Reworking a nanobody against UPF0122 protein SAMN02746064_00083

The target is UPF0122 protein SAMN02746064_00083 from Eubacteriaceae, a largely helical protein, and the binder is a nanobody of 126 residues. Structures and binding outcomes alike are computed estimates here, and only experiments could confirm them. Both chains are numbered sequentially from their first residue.

Target sequence: MDKFFEIPILYDYYGDFLTDKQKQAIYFYYNLNYSLAEIGEKMGITRQGVRDTLVRSEEALYNFEEKLKLVEKFNRINKVISDSITGLKKAQDHISDRIAVDEIKKVQAELEGLLEEN

Starting design: EVQLLESGGGLVQAGDSLRLSCAASGRTSVIKEYGWFRQAPGKEREFVAAIRWKGGNTYYADSVKGRFTISRDNAKNTVYLQMNSLKPEDTAIYYCAAATNYLGSSLVSPSSYNYWGQGTQVTVSS

Predicted starting complex, target first:
């Protein structure tokens, strides 16, 4: 169950550490929703070869996250940034000073820039 | 700031198809995932479909699998919902939603989404 949701996220962060064959298998299976047989045809290998490649690729992706925890860290950071933006928007509703509002909007823009980078 | 604008709703007969569009504008680069939700009168807003922007991964509620397809156009910052074989039970206001986090299994929860469109009405007569 969790692999269907988790592997595409791990691939976004760690995919460049996989071999070209591993990247291709993950992309066909999780992004394009091809069957093992269809992937085997496209890659010129057997269904079992595709399955073996996917298993190794998935293990590598989970192992990268176990050691580096980038997905966990950035989700936590992004949640704090998002909650902060929401809080600043709420605060603006109670402020009539135009200079203060403009400064809050500048901070909001910087926080949005950080979300984009993560 | 992100703005979402739905279009394509209307009145159709059972068995017909409709294609909804959600055009995103503003600082759309912060968006990780888009979702379609729907709300029938007297019911809670429910998950329909989601797409992860970067990888294009798609997810569907069981009630729409095989009938609905979510897709995207990166150049237009637009998400689509192709709705085939429509049923009277599909009658609802359809909302586009966007999230700034990777949601995992929480992608089915409306509370996980940061931005919402105004909704577009889909009515399926028998």
């Amino acid at each position: 169950m969790d692999k269907f949701f988790e592997i595409p996220i791990l691939y976004d962060y760690y995919g460049d550490f996989l071999t070209d064959k591993q990247k291709q298998a993950i992309y066909f299976y999780y992004n394009l929703n091809y069957s093992l047989a269809e992937i085997g045809e496209k890659m010129g290998i057997t269904r079992q070869g595709v399955r073996d490649t996917l298993v190794r690729s998935e293990e590598a992706l989970y192992n990268f996250e176990e050691k580096l925890k980038l997905v966990e860290k950035f989700n936590r950071i992004n949640k704090v940034i998002s909650d902060s933006i929401t809080g600043l928007k709420k605060a603006q509703d109670h402020i009539s000073d135009r200079i203060a509002v403009d400064e809050i909007k500048k901070v909001q823009a910087e926080l949005e820039g950080l979300l984009e980078e993560n | 700031e992100v703005q979402l604008l739905e279009s394509g709703g209307g009145l159709v007969q059972a068995g017909d198809s409709l294609r909804l569009s959600c055009a995103a504008s503003g600082r759309t680069s912060v968006i990780k995932e888009y979702g379609w939700f729907r709300q029938a009168p007297g019911k809670e807003r429910e998950f329909v479909a989601a797409i992860r922007w970067k990888g294009g991964n798609t997810y569907y509620a069981d009630s729409v699998k095989g009938r609905f397809t979510i897709s995207r156009d990166n150049a237009k910052n637009t998400v689509y919902l192709q709705m085939n074989s429509l049923k009277p039970e599909d009658t609802a206001i359809y909302y586009c939603a966007a999230a700034t986090n990777y949601l995992g299994s929480s992608l089915v929860s409306p509370s996980s989404y940061n931005y919402w469109g105004q909704g577009t009405q889909v009515t399926v007569s028998s």

In the predicted complex, the nanobody's three loops share the work. CDR1 lies against the end of the target's chain: the binder's R27 forms salt bridges with the target's E112 and E116, S29 hydrogen-bonds to E116, V30 packs on L115 and E116, and K32 hydrogen-bonds to the backbone of N118. CDR2 covers the start of the target's chain, with R52 on P8 and I9, K54 on D12, and Y59 on F4 and F5. CDR3 reaches both regions. Its T100 touches L115 and S82, N101 bonds to the backbone of N75, Y102 meets I9, D12 and Y13, and S105 and L107 rest on F5. The target thus offers two kinds of surface: an acidic one around E112 and E116, and a greasy one around F5 and I9, with the acid D12 nearby.

Trial 1 makes three edits to the starting design: K32N in CDR1, and Y102F and S105T in CDR3. The variant is a far poorer predicted binder, so the starting design stays the best design so far. K32 had bonded to the backbone of N118, Y102 had packed on I9, D12 and Y13 with a hydrogen bond to D12, and S105 had touched F5. The prediction settles on no reliable placement for the variant, so new contacts cannot be compared. One likely factor is that Y102F removes the hydroxyl, and with it the side chain's means of hydrogen bonding to D12, but the three edits cannot be separated.

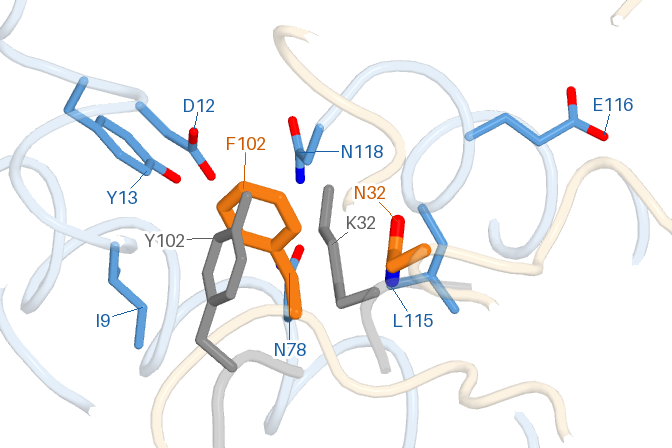
Y102F and K32N near the target's I9, D12, Y13 and N118, with the old side chains in gray, the new ones in orange and the target's residues in blue. The close-ups each come from a single predicted structure, whose polar contacts are dashed; the text follows the consensus of the predictions, so the two can differ.

Trial 2 makes a single edit, V30S, in CDR1. It outperforms the starting design in silico and becomes the best design so far. Valine had packed on the target's L115 and E116, and serine packs on the same two residues, so the contacts do not explain the gain. Perhaps a small polar side chain is simply more at ease beside the charged E116 than a greasy one.

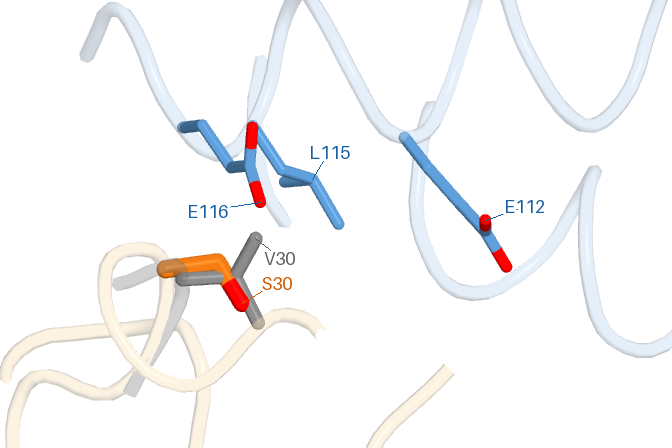
V30S beside the target's E112, L115 and E116.

Trial 3 combines R27E and S30D in CDR1 with G55L and Y59F in CDR2. Computed binding goes down sharply, and the V30S design is kept. Before the edits, R27 paired with E112 and E116, S30 packed on L115 and E116, the backbone of G55 bonded to N31, and Y59 packed on F4 and F5. No dependable pose emerges afterwards. R27E and S30D both bring negative charge to a patch that is already acidic, and repulsion there probably contributes. The shares of G55L and Y59F remain unknown.

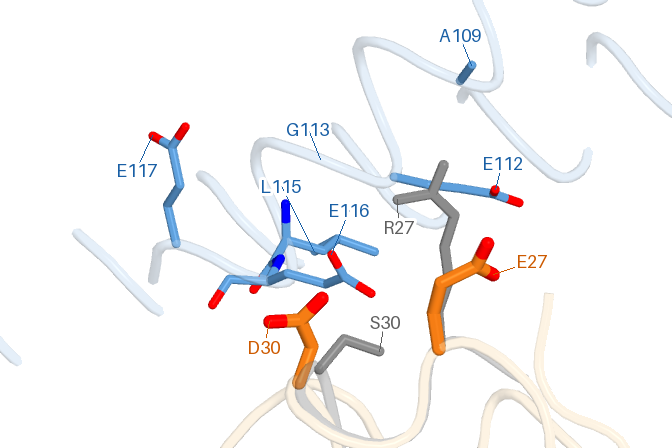
R27E and S30D laid onto the earlier design's pose, near the target's E112, L115 and E116.

Trial 4 edits R27I in CDR1, Y59L in CDR2, and T100S and N101P in CDR3. The result ranks far worse, and the best design so far is unchanged. The variant has no trustworthy placement to examine. What was at stake is clear enough: R27's salt bridges to E112 and E116, Y59's packing on F4 and F5, T100's contact with L115, and N101's packing on N75 and bond to its backbone. Isoleucine carries no charge to answer the two glutamates, which may be part of the loss.

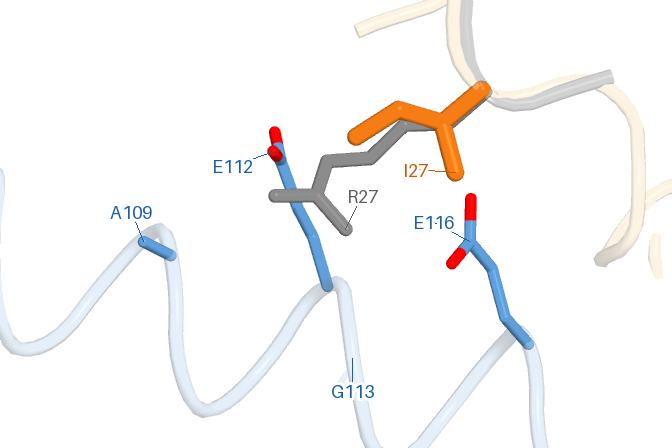
R27I laid onto the earlier design's pose, near the target's E112 and E116.

Trial 5 brings together G55R in CDR2 and Y102L and S105D in CDR3. This variant is expected to be a much weaker binder, and it is set aside. In the best design so far, Y102 packs on I9 and Y13 and hydrogen-bonds to D12, while S105 rests on F5. Leucine can still offer grease but cannot form that hydrogen bond, and S105D would place a charge by an aromatic ring. Either could matter, but the predicted pose is too uncertain to tell.

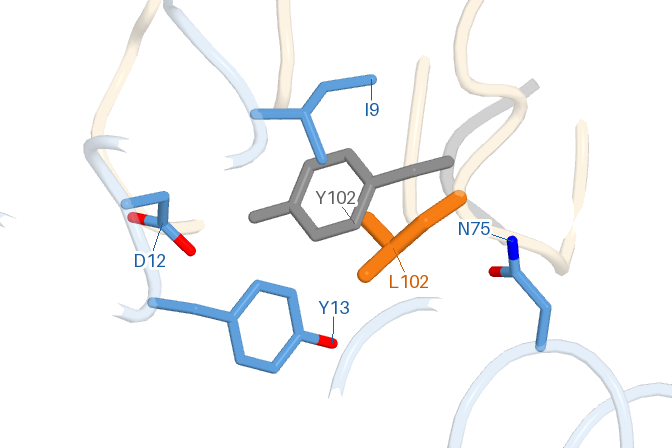
Y102L near the target's I9, D12, Y13 and N75.

Trial 6 edits R27G in CDR1, Y59Q in CDR2 and L107F in CDR3. It underperforms badly in silico, so nothing is carried forward. R27G deletes the whole side chain that paired with E112 and E116, Y59Q puts a polar group where an aromatic ring had packed on F4 and F5, and L107F enlarges a residue resting on F5. Once more the prediction finds no convincing way for the variant to sit. The missing positive charge is a plausible cause, though not an isolated one.

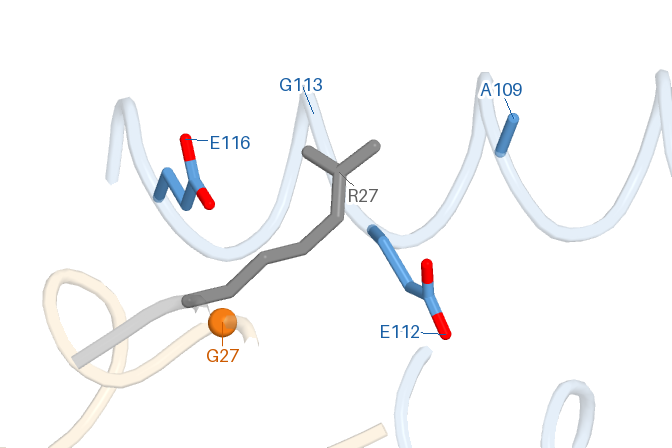
R27G near the target's E112 and E116.

Trial 7 tests S30N in CDR1 with K54F and Y59N in CDR2. Computed binding falls by a wide margin, and the best design so far stands. S30 had packed on L115 and E116, K54 on D12, and Y59 on F4 and F5. The variant's pose is unreliable, so its contacts say nothing. By simple chemistry, K54F loses a positive charge near an acid and Y59N loses an aromatic ring near two others, so both are reasonable suspects.

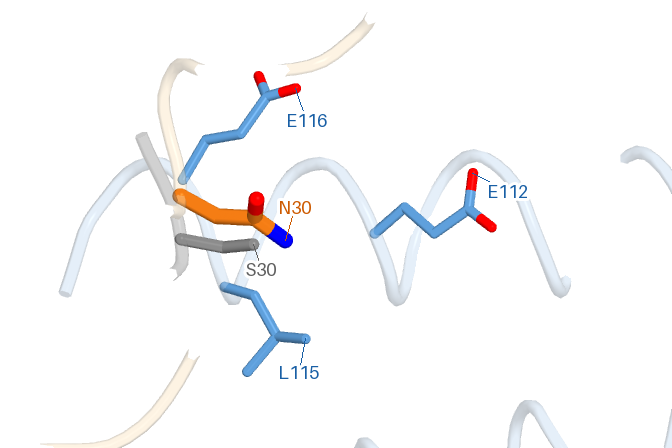
S30N near the target's E112, L115 and E116.

Trial 8 makes three CDR3 edits: T100V, Y102D and L107V. The variant is a better predicted binder and becomes the best design so far. V100 still packs on L115, and its backbone now bonds to N78. V107 keeps the contact with F5. D102 keeps I9 and the backbone bond to N75, but it gives up Y13 and the hydrogen bond to D12, and its negative charge now sits close to that acid. That last change looks unfavorable by itself, so the gain may come from elsewhere, perhaps from valine's greasier fit against L115. The trial does not show which edit deserves the credit.

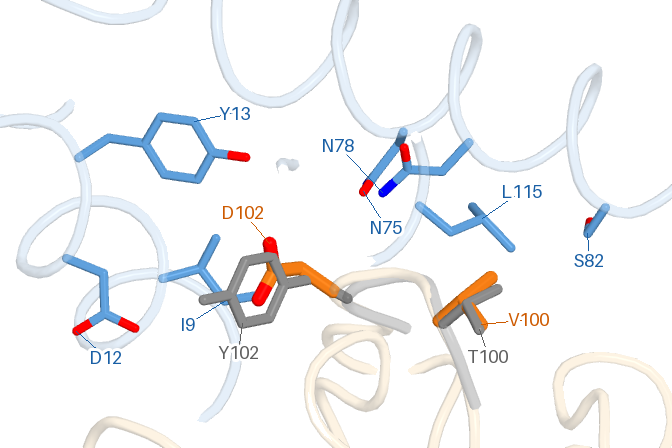
Y102D and T100V near the target's I9, D12, Y13, N75, N78 and L115.

Trial 9 edits R27M and S29I in CDR1, G55R in CDR2 and N101D in CDR3. It ranks far worse, and the trial 8 design is retained. Here the contacts can be read. M27 still packs on E112 but has no salt bridges, I29 packs on E116, and D101 only grazes N75, N78 and K79, having lost the bond to the backbone of N75. R55 does gain a salt bridge with D12, yet this does not rescue the design. The loss of charge pairing at position 27 is a likely contributor.

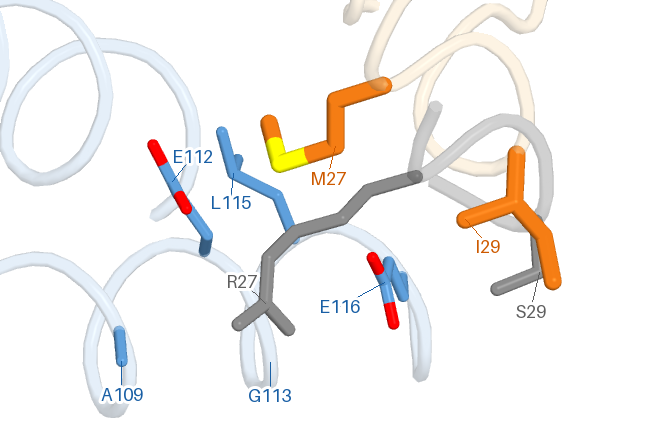
R27M and S29I near the target's E112, L115 and E116.

Trial 10 changes one residue, Y59M in CDR2. The variant is expected to be a weaker binder, so Y59 stays. Tyrosine had packed on both F4 and F5, whereas methionine packs only on F5. Elsewhere, R52 loses its bond to the backbone of P8 and S105 its contact with F5. The narrower greasy contact probably accounts for some of the drop.

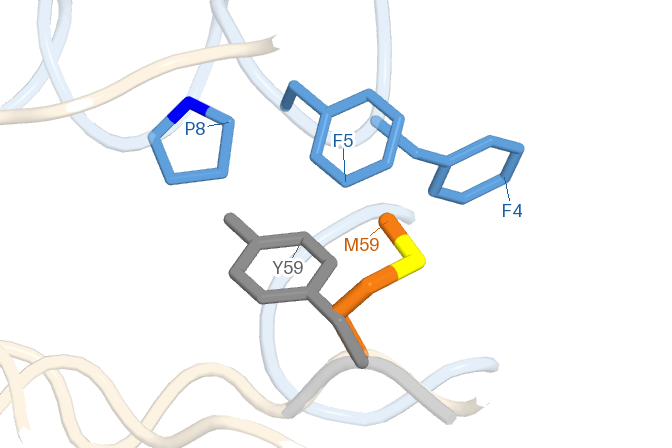
Y59M near the target's F4, F5 and P8.

Trial 11 edits E33I in CDR1 and G104L, S106G and N114S in CDR3. Computed binding goes up, and this variant becomes the best design so far. E33 had no steady contact with the target, and I33 packs on F5. G104 had made only slight contact with F5 and I9, while L104 packs on E6, I9, L10 and V71. G106 and S114 make no steady contact. K54 also gains a salt bridge with D12, although R27 no longer packs on E116. The new leucine among mostly greasy neighbors is an attractive explanation, but the four edits came together.

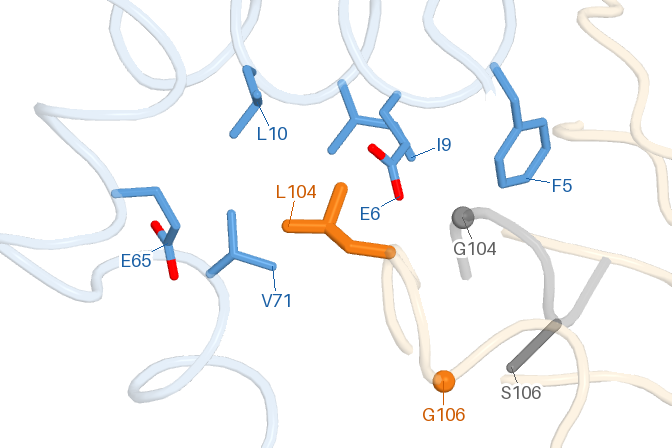
G104L and S106G near the target's F5, E6, I9, L10 and V71.

Trial 12 makes the CDR3 edits D102Y, L104G and S109K. It is a far poorer predicted binder, and the trial 11 design remains in place. D102 had been packing on I9 and Y13 with a hydrogen bond to Y13; Y102 keeps the packing but not that bond. G104 falls back to a faint touch on F5, and K109, like S109 before it, has no steady contact. The whole pose shifts, and K54's salt bridge with D12 disappears. Removing leucine's greasy side chain probably hurts, though D102Y and S109K may share the blame.

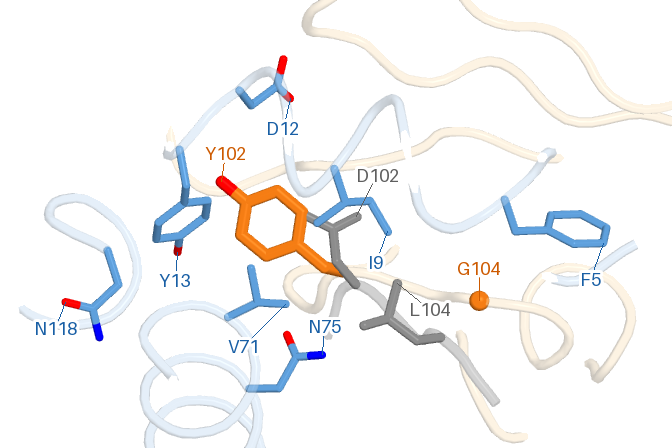
D102Y and L104G near the target's F5, I9, D12, Y13, V71 and N75.

Trial 13 combines I33V in CDR1 with K54Y and T58D in CDR2. The variant ranks worse, and none of its edits is kept. V33 loses the steady contact that I33 had with F5, Y54 has no steady contact in place of K54's salt bridge with D12, and D58 touches F5 as lightly as T58 did. Tyrosine cannot replace lysine's positive charge opposite D12, which is one probable reason among three edits.

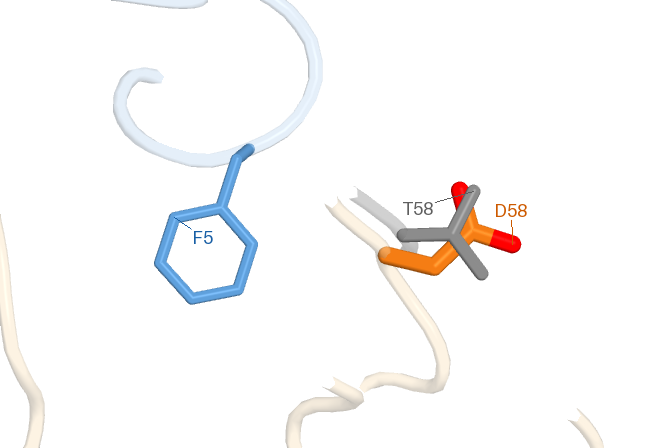
T58D near the target's F5.

Trial 14 makes three neighboring CDR3 edits: N101I, L103A and L104G. It underperforms the best design so far in silico, which therefore stays. I101 packs on N75 and K79 but loses N101's hydrogen bond to N78. A103 gives up the light touches L103 had on F5, I9 and N75, and G104 keeps only faint contact with F5 and I9. The loss of greasy surface at 103 and 104 fits the result, but the trial does not separate it from N101I.

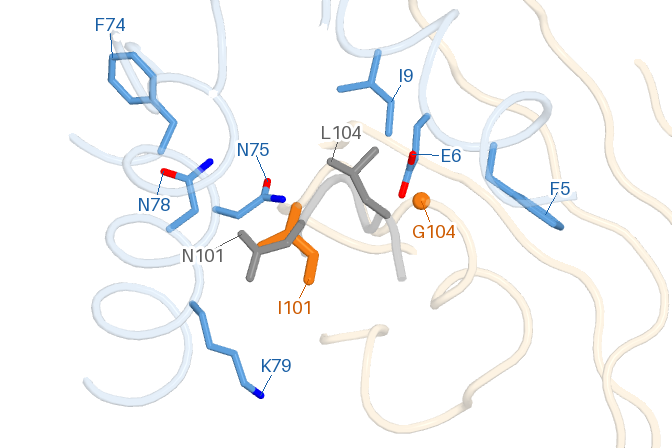
N101I and L104G near the target's E6, I9, N75, N78 and K79.

Trial 15 tests S29A alone in CDR1. Its predicted binding is about the same, and S29 is retained. Alanine still packs on E116 but loses serine's hydrogen bond to it. That bond therefore seems to add little to the computed binding.

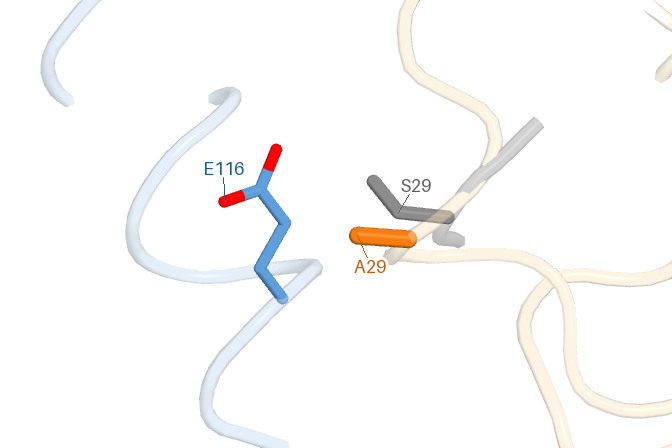
S29A beside the target's E116.

Trial 16 swaps one CDR3 residue, L103Q. The result is a poorer predicted binder, and L103 is kept. Both side chains only brush F5, I9 and N75, so the listed contacts do not account for the decline. Glutamine's polarity near F5 and I9 may be less suitable than leucine's grease.

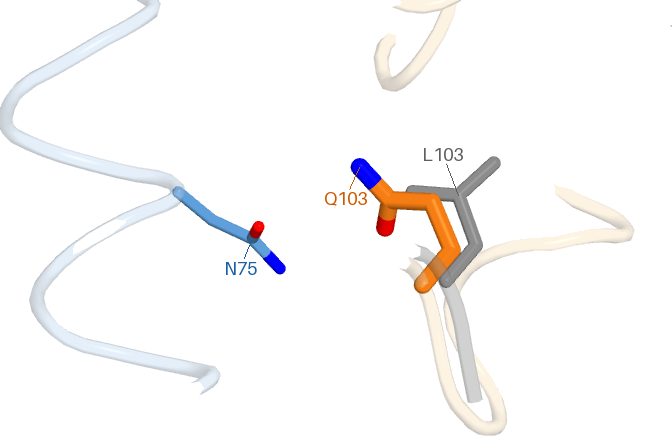
L103Q near the target's N75.

Trial 17 places three phenylalanines in CDR3: N101F, D102F and V107F. Computed binding drops heavily, and the best design so far is untouched. F101 packs on N78, K79 and S82 but loses N101's hydrogen bond to N78. F102 keeps I9 and the backbone bond to N75 but loses Y13, both as packing and as a hydrogen bond. F107 still rests on F5. Bulky aromatic rings do not replace the lost polar contacts, a likely part of the problem.

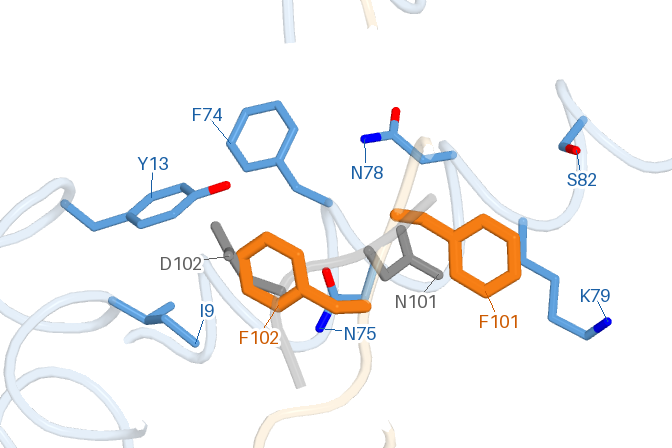
D102F and N101F near the target's I9, Y13, N75, N78, K79 and S82.

Trial 18 makes the single CDR2 edit Y59I. It ranks level with the best design so far and is not carried forward. Tyrosine and isoleucine both pack on D2 and F5, so the similar outcome fits the similar contacts. An aromatic ring does not appear essential here.

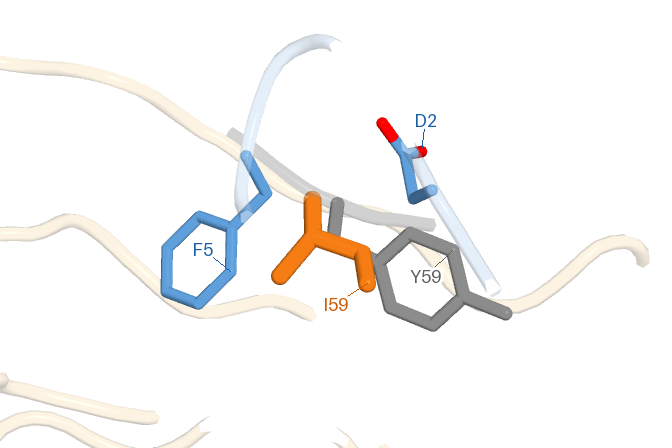
Y59I near the target's D2 and F5.

The overall best is therefore the trial 11 design, which carries V30S, E33I, T100V, Y102D, G104L, S106G, L107V and N114S. It is predicted to be a far stronger binder than the starting design.

Final design: EVQLLESGGGLVQAGDSLRLSCAASGRTSSIKIYGWFRQAPGKEREFVAAIRWKGGNTYYADSVKGRFTISRDNAKNTVYLQMNSLKPEDTAIYYCAAAVNDLLSGVVSPSSYSYWGQGTQVTVSS

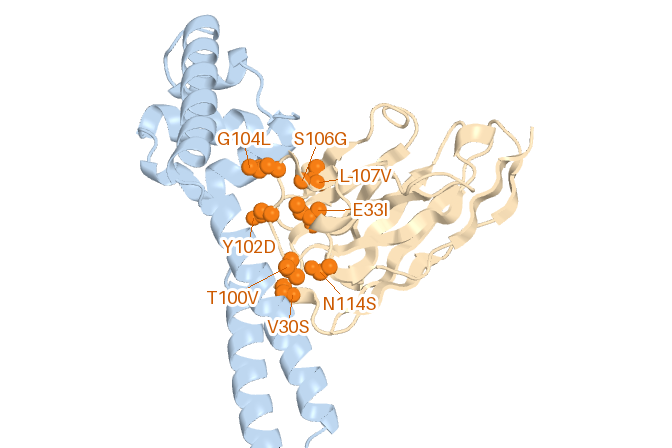
The whole final complex, with the target in pale blue, the binder in pale orange and the side chains that differ from the start as orange spheres.

Taken together, the predictions favor a binder that answers each part of this target in kind. Facing the acidic E112 and E116, position 27 should probably stay arginine: glutamate, isoleucine, glycine and methionine all appear in variants that fall far behind, though always with other edits. Nearby, serine at 30 is backed by a trial of its own, while position 29 tolerates alanine. Near D12, lysine at 54 is worth keeping, since phenylalanine and tyrosine there both appear in losing groups.

Around F5, I9, L10 and V71, greasy side chains seem to suit best. Leucine at 104 arrives with a gain, and both groups that return it to glycine lose. Isoleucine at 33 and valine at 100 and 107 also arrive in winning groups, so their separate worth is unproven. Leucine at 103 is predicted to beat glutamine, even though its contacts are slight. At 59, tyrosine and isoleucine look equivalent, and methionine looked poorer in an earlier background.

Beside N75 and N78, asparagine at 101 is the safer choice, as proline, aspartate, isoleucine and phenylalanine all came with losses. Aspartate at 102 is favored only tentatively: it entered with two other edits, and its clearest side-chain contact is a hydrogen bond to Y13. The main things to avoid are losing positive charge opposite the target's acids, giving up the greasy side chain at 104, and assuming that a larger or more aromatic side chain will improve predicted binding.